Designing a nanobody against cold shock protein CspA

The target was cold shock protein CspA from Pseudomonadota: METGTVKFFNAQKGFGFITPDAGGKDLFVHISQVRGGAPLQDNQRVQYQSQQGKKGPEAANVSPV

The starting nanobody, numbered sequentially like the target, was: EVQLVESGGGLVQPGGSLTLSCAASGFTSDYVVDAWYRQAPGKKRELVAGITSSGNTYYMDSVKGRFTISRDNAKNSVYLQMNSLRAEDTAVYYCARDNFDWDNFDDIYESWGQGTLVTVSS

Here is the predicted structure of the unmutated complex.
């Protein structure tokens, strides 16, 4: 599990971006990947997995820490 | 530029079914988020369902189990299968696409269709 901070989350569209603690590119997060199904909040601390086998900047299994 | 055209709306009785289609044309980025929104008179537009290029889907609580979003990449089209329709589902339905650039996430480009009316009434 990696950790980071929600850069912003657009609740009306159901997506946003996470700034990884480890650095690198921001990660796209879609509400379908948020555990519990609720929108994330700006500046929220989260844990997540980078998608396996894909080099794109997406987060999966996102939940609060 | 992306153009989106919705179709499939109409009048249906409660408990009925409709399939909405959204045909996309023009430029498409490598990663998109397609979604259906709806807006009833006097209410705010709400996200009904979404589907990502990775195939992940989302549904608002009131439509889970009744609506199914899908994409046909060969036709560059997105569908919303609506079953067990209720009067509360009456709205203008809009499809939208957000295009993402993996190299520059600040350049999110969105496109919207003109909407298709769904009326659920006896």

All structures and effects on binding described here were computed, and none was measured.

The first variant combined Y58T and F100M, and in the model, binding fell far below that of the starting design. The binder's Tyr58, in CDR2, had rested against target Ile31, while Phe100, in CDR3, had met an aromatic patch formed by target Phe15, Phe17 and Phe28. The variant could not be placed reliably, so its contacts were unknown. Removing two rings may have cost too much hydrophobic contact.

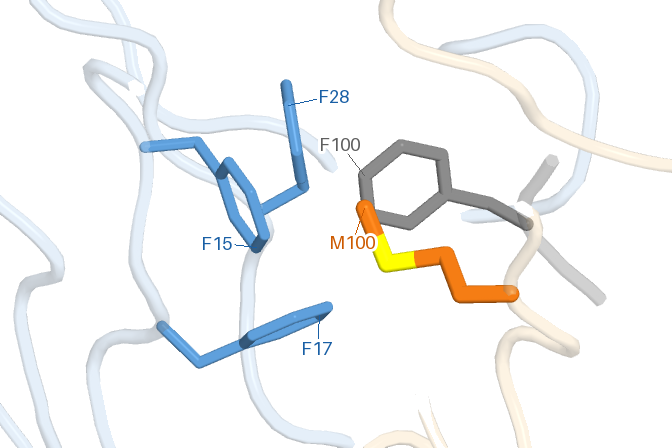
F100M beside target Phe15, Phe17 and Phe28, with the old side chain gray, the new one orange and target residues blue. Throughout, dashed lines are the polar contacts of just the one model drawn; the text counts only contacts that most of the models share.

The V33I and D98E variant, modelled with the target, appeared to be a much weaker binder. Val33 in CDR1 had touched target Phe28 and His30, and Asp98 in CDR3 had lain against target Phe15 and formed a salt bridge with Lys13. No dependable binding arrangement emerged. Each substitution preserved the chemistry but added a carbon, suggesting that at least one site had little spare room.

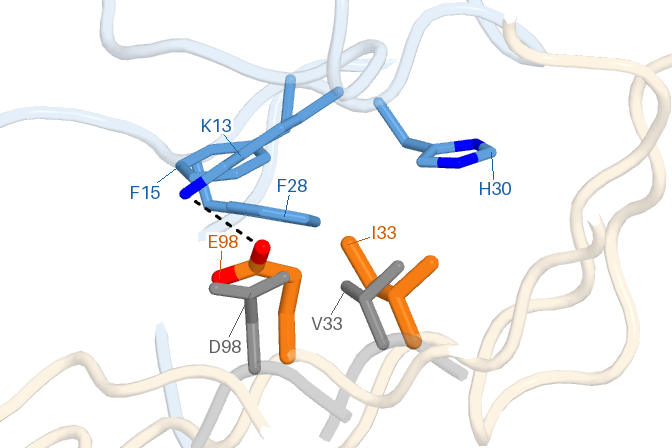
V33I and D98E with target Lys13, Phe15, Phe28 and His30.

S54R with Y58M was predicted to make binding much weaker. In CDR2, Ser54 had donated a hydrogen bond to target Glu58, and Tyr58 had covered target Ile31. Arginine might seem a natural partner for glutamate, but it is far longer than serine. The model settled on no clear complex, leaving both crowding and the missing tyrosine as possible causes.

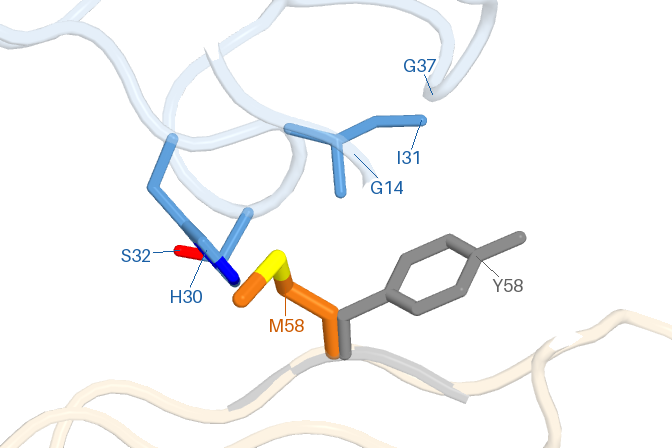
Y58M laid onto the earlier design's pose, near target His30, Ile31 and Ser32.

The variant carrying T52S and F105Y lost much of its predicted affinity. Thr52 in CDR2 had contacted target His30, and Phe105 in CDR3 had sat among target Phe17, Asp26 and Pro57. One substitution removed a methyl group and the other added a hydroxyl, which can be costly to bury. With the variant's placement uncertain, neither could be singled out.

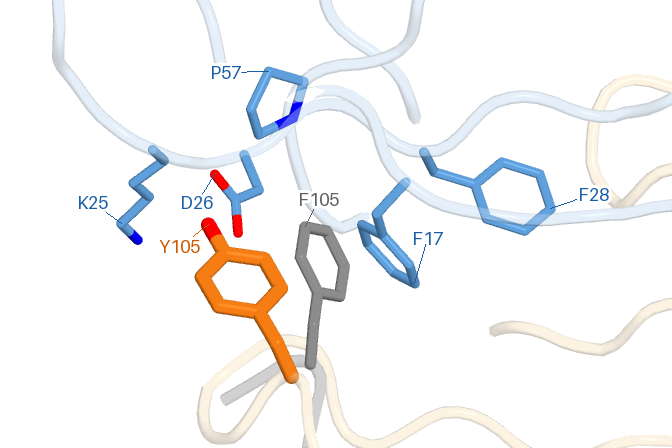
F105Y among target Phe17, Asp26, Phe28 and Pro57.

After T57Y and I108V, computed binding moved sharply downward. Thr57 in CDR2 had only grazed target Ser32, whereas Ile108 in CDR3 had leaned on target Phe17. The new contacts could not be established. A bulky ring at the rim or a shorter side chain over the aromatic patch could have been responsible.

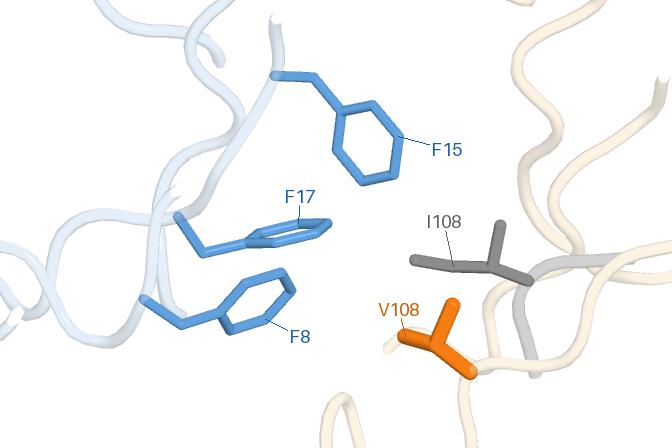
I108V near target Phe8, Phe15 and Phe17.

Modelled in the complex, the Y58S and F100V variant seemed a weaker binder than the starting design. The binder's Val100 still reached target Phe15, Phe17 and Phe28, but Ser58 merely brushed target Ile31 and its neighbours. Contacts shifted elsewhere too: binder Tyr37 gained a hydrogen bond to the backbone of target Gln12, while Ile108 left target Phe17. Lost tyrosine packing was a plausible cause, though it was not isolated.

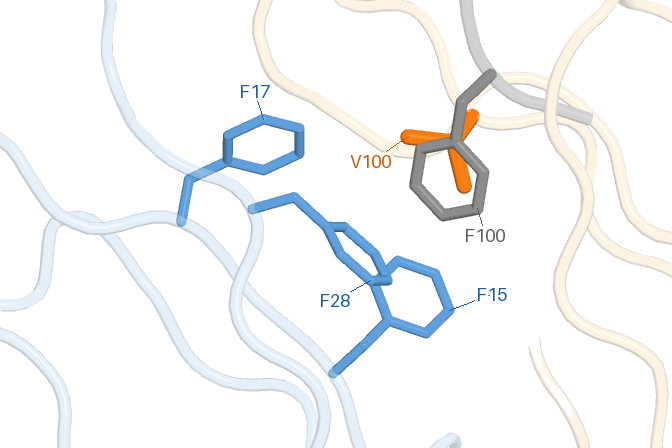
F100V against target Phe15, Phe17 and Phe28.

According to the prediction, T57I with F105P made binding stronger. The binder's Ile57 skimmed target Ser32, as threonine had, and Pro105 kept target Phe17 while giving up Asp26 and Pro57. Nearby, binder Trp102 gained contact with target Phe17 and a hydrogen bond to the backbone of Pro57. Binder Val33 also reached target Phe15, although Ile108 lost target Phe17. Proline restricts the backbone and may have helped CDR3 seat its tryptophan, but the two substitutions were not separated. Both were carried forward into the best design so far.

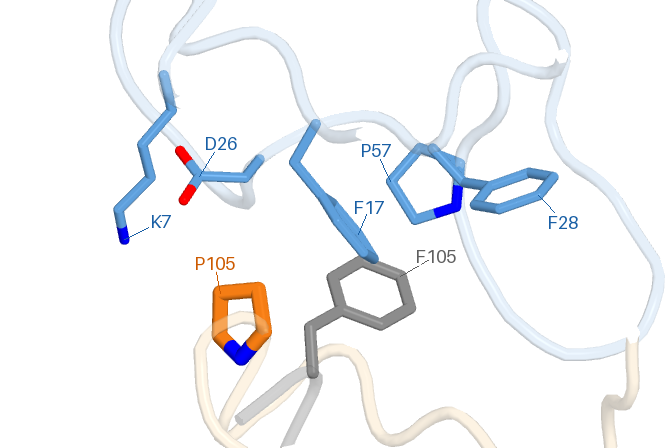
F105P with target Phe17, Asp26, Phe28 and Pro57.

The T52F and Y58I variant suffered a large loss of predicted affinity relative to that design. In CDR2, Thr52 had adjoined target His30 and Tyr58 target Ile31. The variant had no trustworthy position on the target. Both replacements were more hydrophobic, so shape probably mattered more here than hydrophobicity alone.

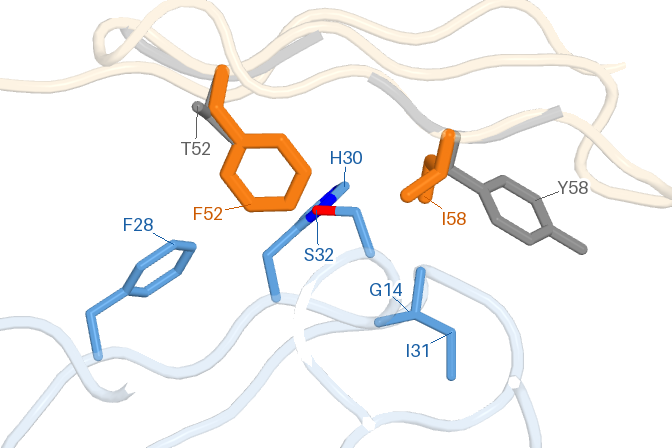
T52F and Y58I overlaid on the earlier design's pose, with target Phe28, His30 and Ile31.

With Y31H and N56L, modelled binding moved downward. Tyr31 in CDR1 had contacted target Phe28, Lys55 and Glu58, with a hydrogen bond to the glutamate, and the smaller histidine retained only Lys55. In CDR2, Leu56 settled against target Gln33, which asparagine had touched only lightly, but binder Phe100 lost target Phe15. The losses around the aromatic patch presumably outweighed the gains.

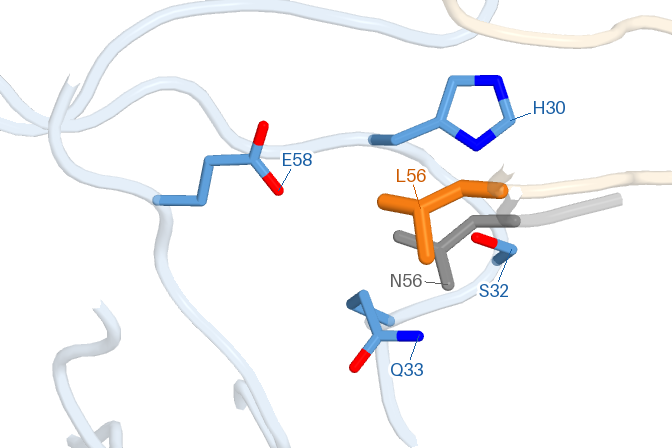
N56L near target His30, Ser32, Gln33 and Glu58.

The D30I variant seemed about the same as a binder when modelled, and it was not kept. Aspartate and isoleucine at this CDR1 position both lay against target Lys55. A lysine offers a hydrocarbon stem as well as a charged tip, which may explain why a negative charge was dispensable.

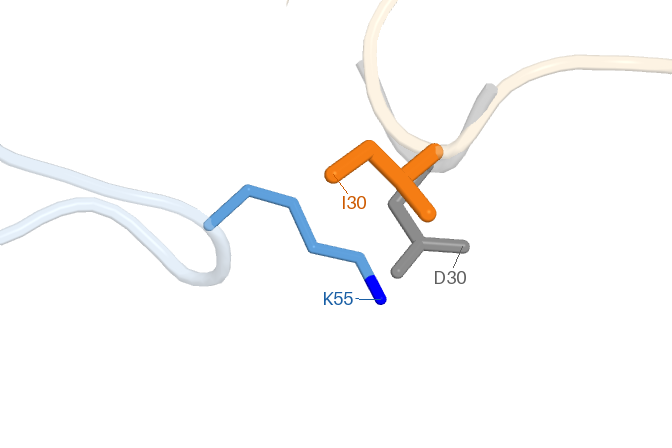
D30I beside target Lys55.

Together, S54D and W102L were predicted to weaken binding greatly. The binder's Trp102 had spanned target Phe17, Phe28, Lys55, Gly56 and Pro57, hydrogen bonding to the proline's backbone. Leucine offers neither that breadth nor a side-chain donor. Aspartate, meanwhile, put a negative charge where binder Ser54 had bonded to target Glu58. Either change might explain why no convincing complex formed.

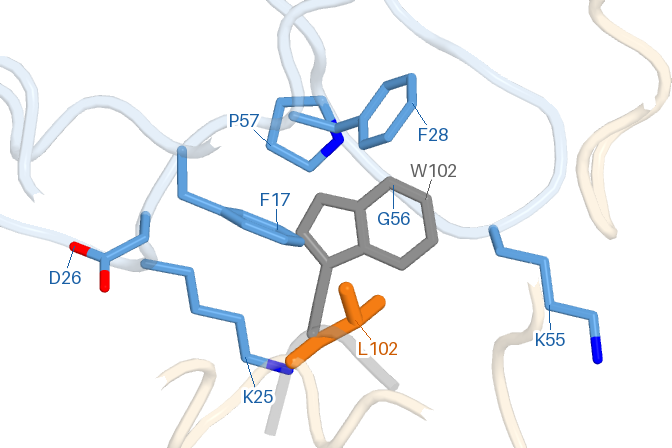
W102L among target Phe17, Phe28, Lys55, Gly56 and Pro57.

The D30E and N56S variant lost predicted affinity. The binder's Glu30 stayed against target Lys55, and Ser56 remained in faint contact with target Ser32 and Gln33, without asparagine's marginal reach to His30 and Glu58. These small differences did not clearly explain the result.

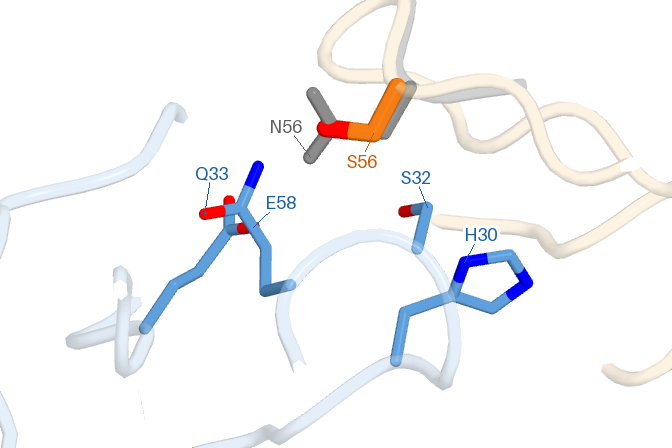
N56S with target His30, Ser32, Gln33 and Glu58.

Following I57L and E110R, binding in the model dropped steeply. The binder's Ile57 had hardly met target Ser32, but Glu110 in CDR3 had formed a salt bridge with target Lys13. Although the variant's contacts were unresolved, placing a positive charge near that lysine seemed the likelier problem.

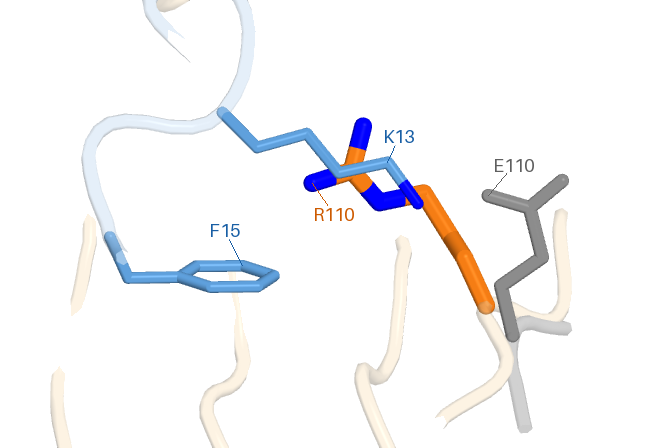
E110R superimposed on the earlier design's pose, beside target Lys13 and Phe15.

The single E110Y variant looked a far weaker binder in the model. Tyrosine could not replace the salt bridge to target Lys13, and no reliable bound structure resulted. Because this substitution stood alone and added no positive charge, it suggested that the binder needed the acidic group itself.

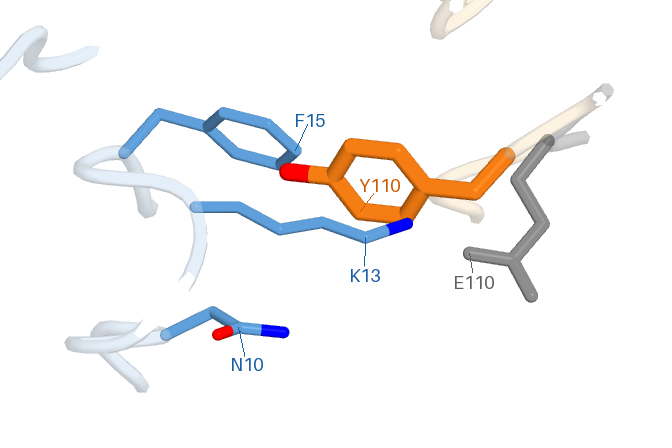
E110Y laid onto the earlier design's pose, near target Asn10, Lys13 and Phe15.

D106W was predicted to make little difference to binding, and it was not carried forward. Asp106 in CDR3 had formed a salt bridge with target Lys7, whereas tryptophan lay against Lys7 and Phe8. The new packing may have roughly repaid the lost charge pair.

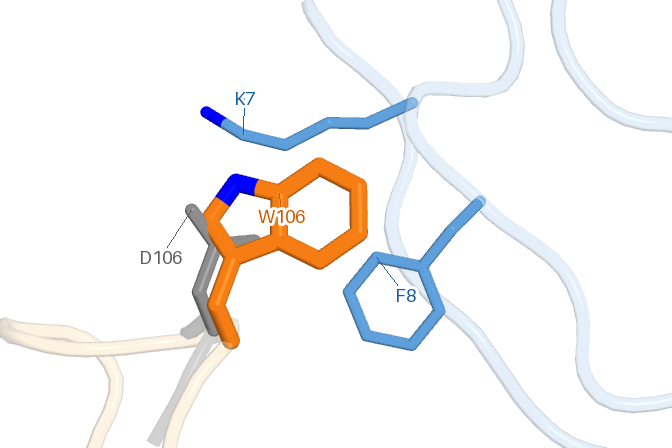
D106W next to target Lys7 and Phe8.

The F100L variant gained predicted affinity and became the best design so far. Leucine kept target Phe15 and Phe28 but no longer reached Phe17, and binder Thr52 picked up contact with target Phe28. The aromatic patch evidently did not require an aromatic partner at this position. A more compact hydrophobic side chain may have let neighbouring residues fit better.

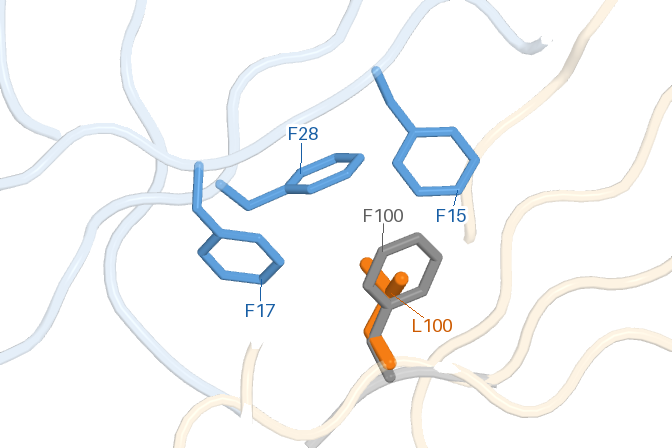
F100L facing target Phe15, Phe17 and Phe28.

After V33K and D98E, computed binding fell far below that of the best design so far. The binder's Val33 had rested on target Phe15 and Phe28, and Asp98 had paired with target Lys13 beside Phe15. The model could not position the variant securely. Burying lysine among phenylalanines is usually costly, but D98E also appeared in the earlier V33I variant and could have contributed to both losses.

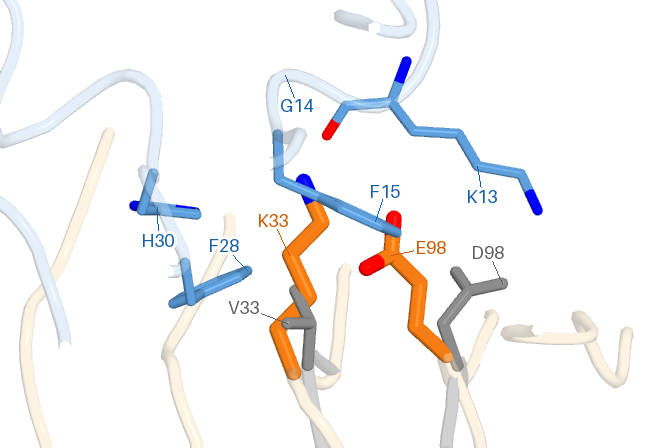
V33K and D98E overlaid on the earlier design's pose, with target Lys13, Phe15, Phe28 and His30.

The L100I and D106N variant appeared a stronger binder in the modelled complex, and both substitutions were kept. The binder's Ile100 regained target Phe17 while holding Phe15 and Phe28. Asn106 nestled against target Phe8, where aspartate had by then only grazed Lys7 and Phe8. Binder Thr52 and Ile108 lost contact with target Phe28 and Phe8, respectively. Isoleucine's different branching, a neutral amide beside a ring, or both could have helped.

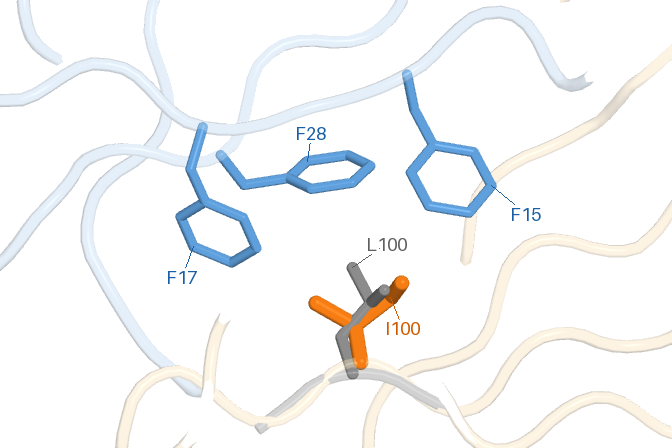
L100I against target Phe15, Phe17 and Phe28.

That variant was the best overall, with predicted binding far stronger than at the start. It carried T57I, F100I, F105P and D106N relative to the starting design: EVQLVESGGGLVQPGGSLTLSCAASGFTSDYVVDAWYRQAPGKKRELVAGITSSGNIYYMDSVKGRFTISRDNAKNSVYLQMNSLRAEDTAVYYCARDNIDWDNPNDIYESWGQGTLVTVSS

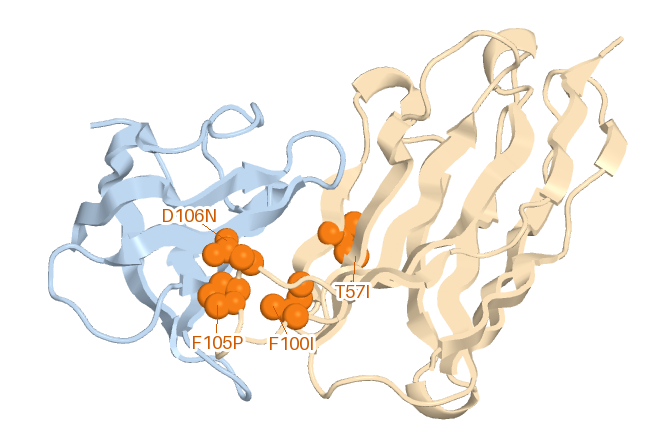
The whole final complex, with the target pale blue, the binder pale orange and side chains that differ from the start as orange spheres.

The predictions favored a binder that covered the target's Phe15, Phe17 and Phe28 with well-fitting hydrophobic side chains. On the binder, this meant valine at 33, leucine or isoleucine at 100, and tryptophan at 102 with its hydrogen bond to the target backbone. Pro105 was favored in combination with Ile57, and Asn106 in combination with Ile100. Around this core, the preferred designs kept acidic Asp98 and Glu110 for target Lys13, the hydroxyls of Tyr31 and Ser54 for target Glu58, a small Thr52 by target His30, and the ring of Tyr58 on target Ile31. Binder positions 30 and 106 each tolerated a very different side chain.

The clearest change to avoid was removing the acid at binder position 110. On the less direct evidence of paired substitutions, the predictions also disfavored shrinking Tyr31, Tyr58 or Trp102, lengthening Asp98, and placing a charge at position 33 or 54.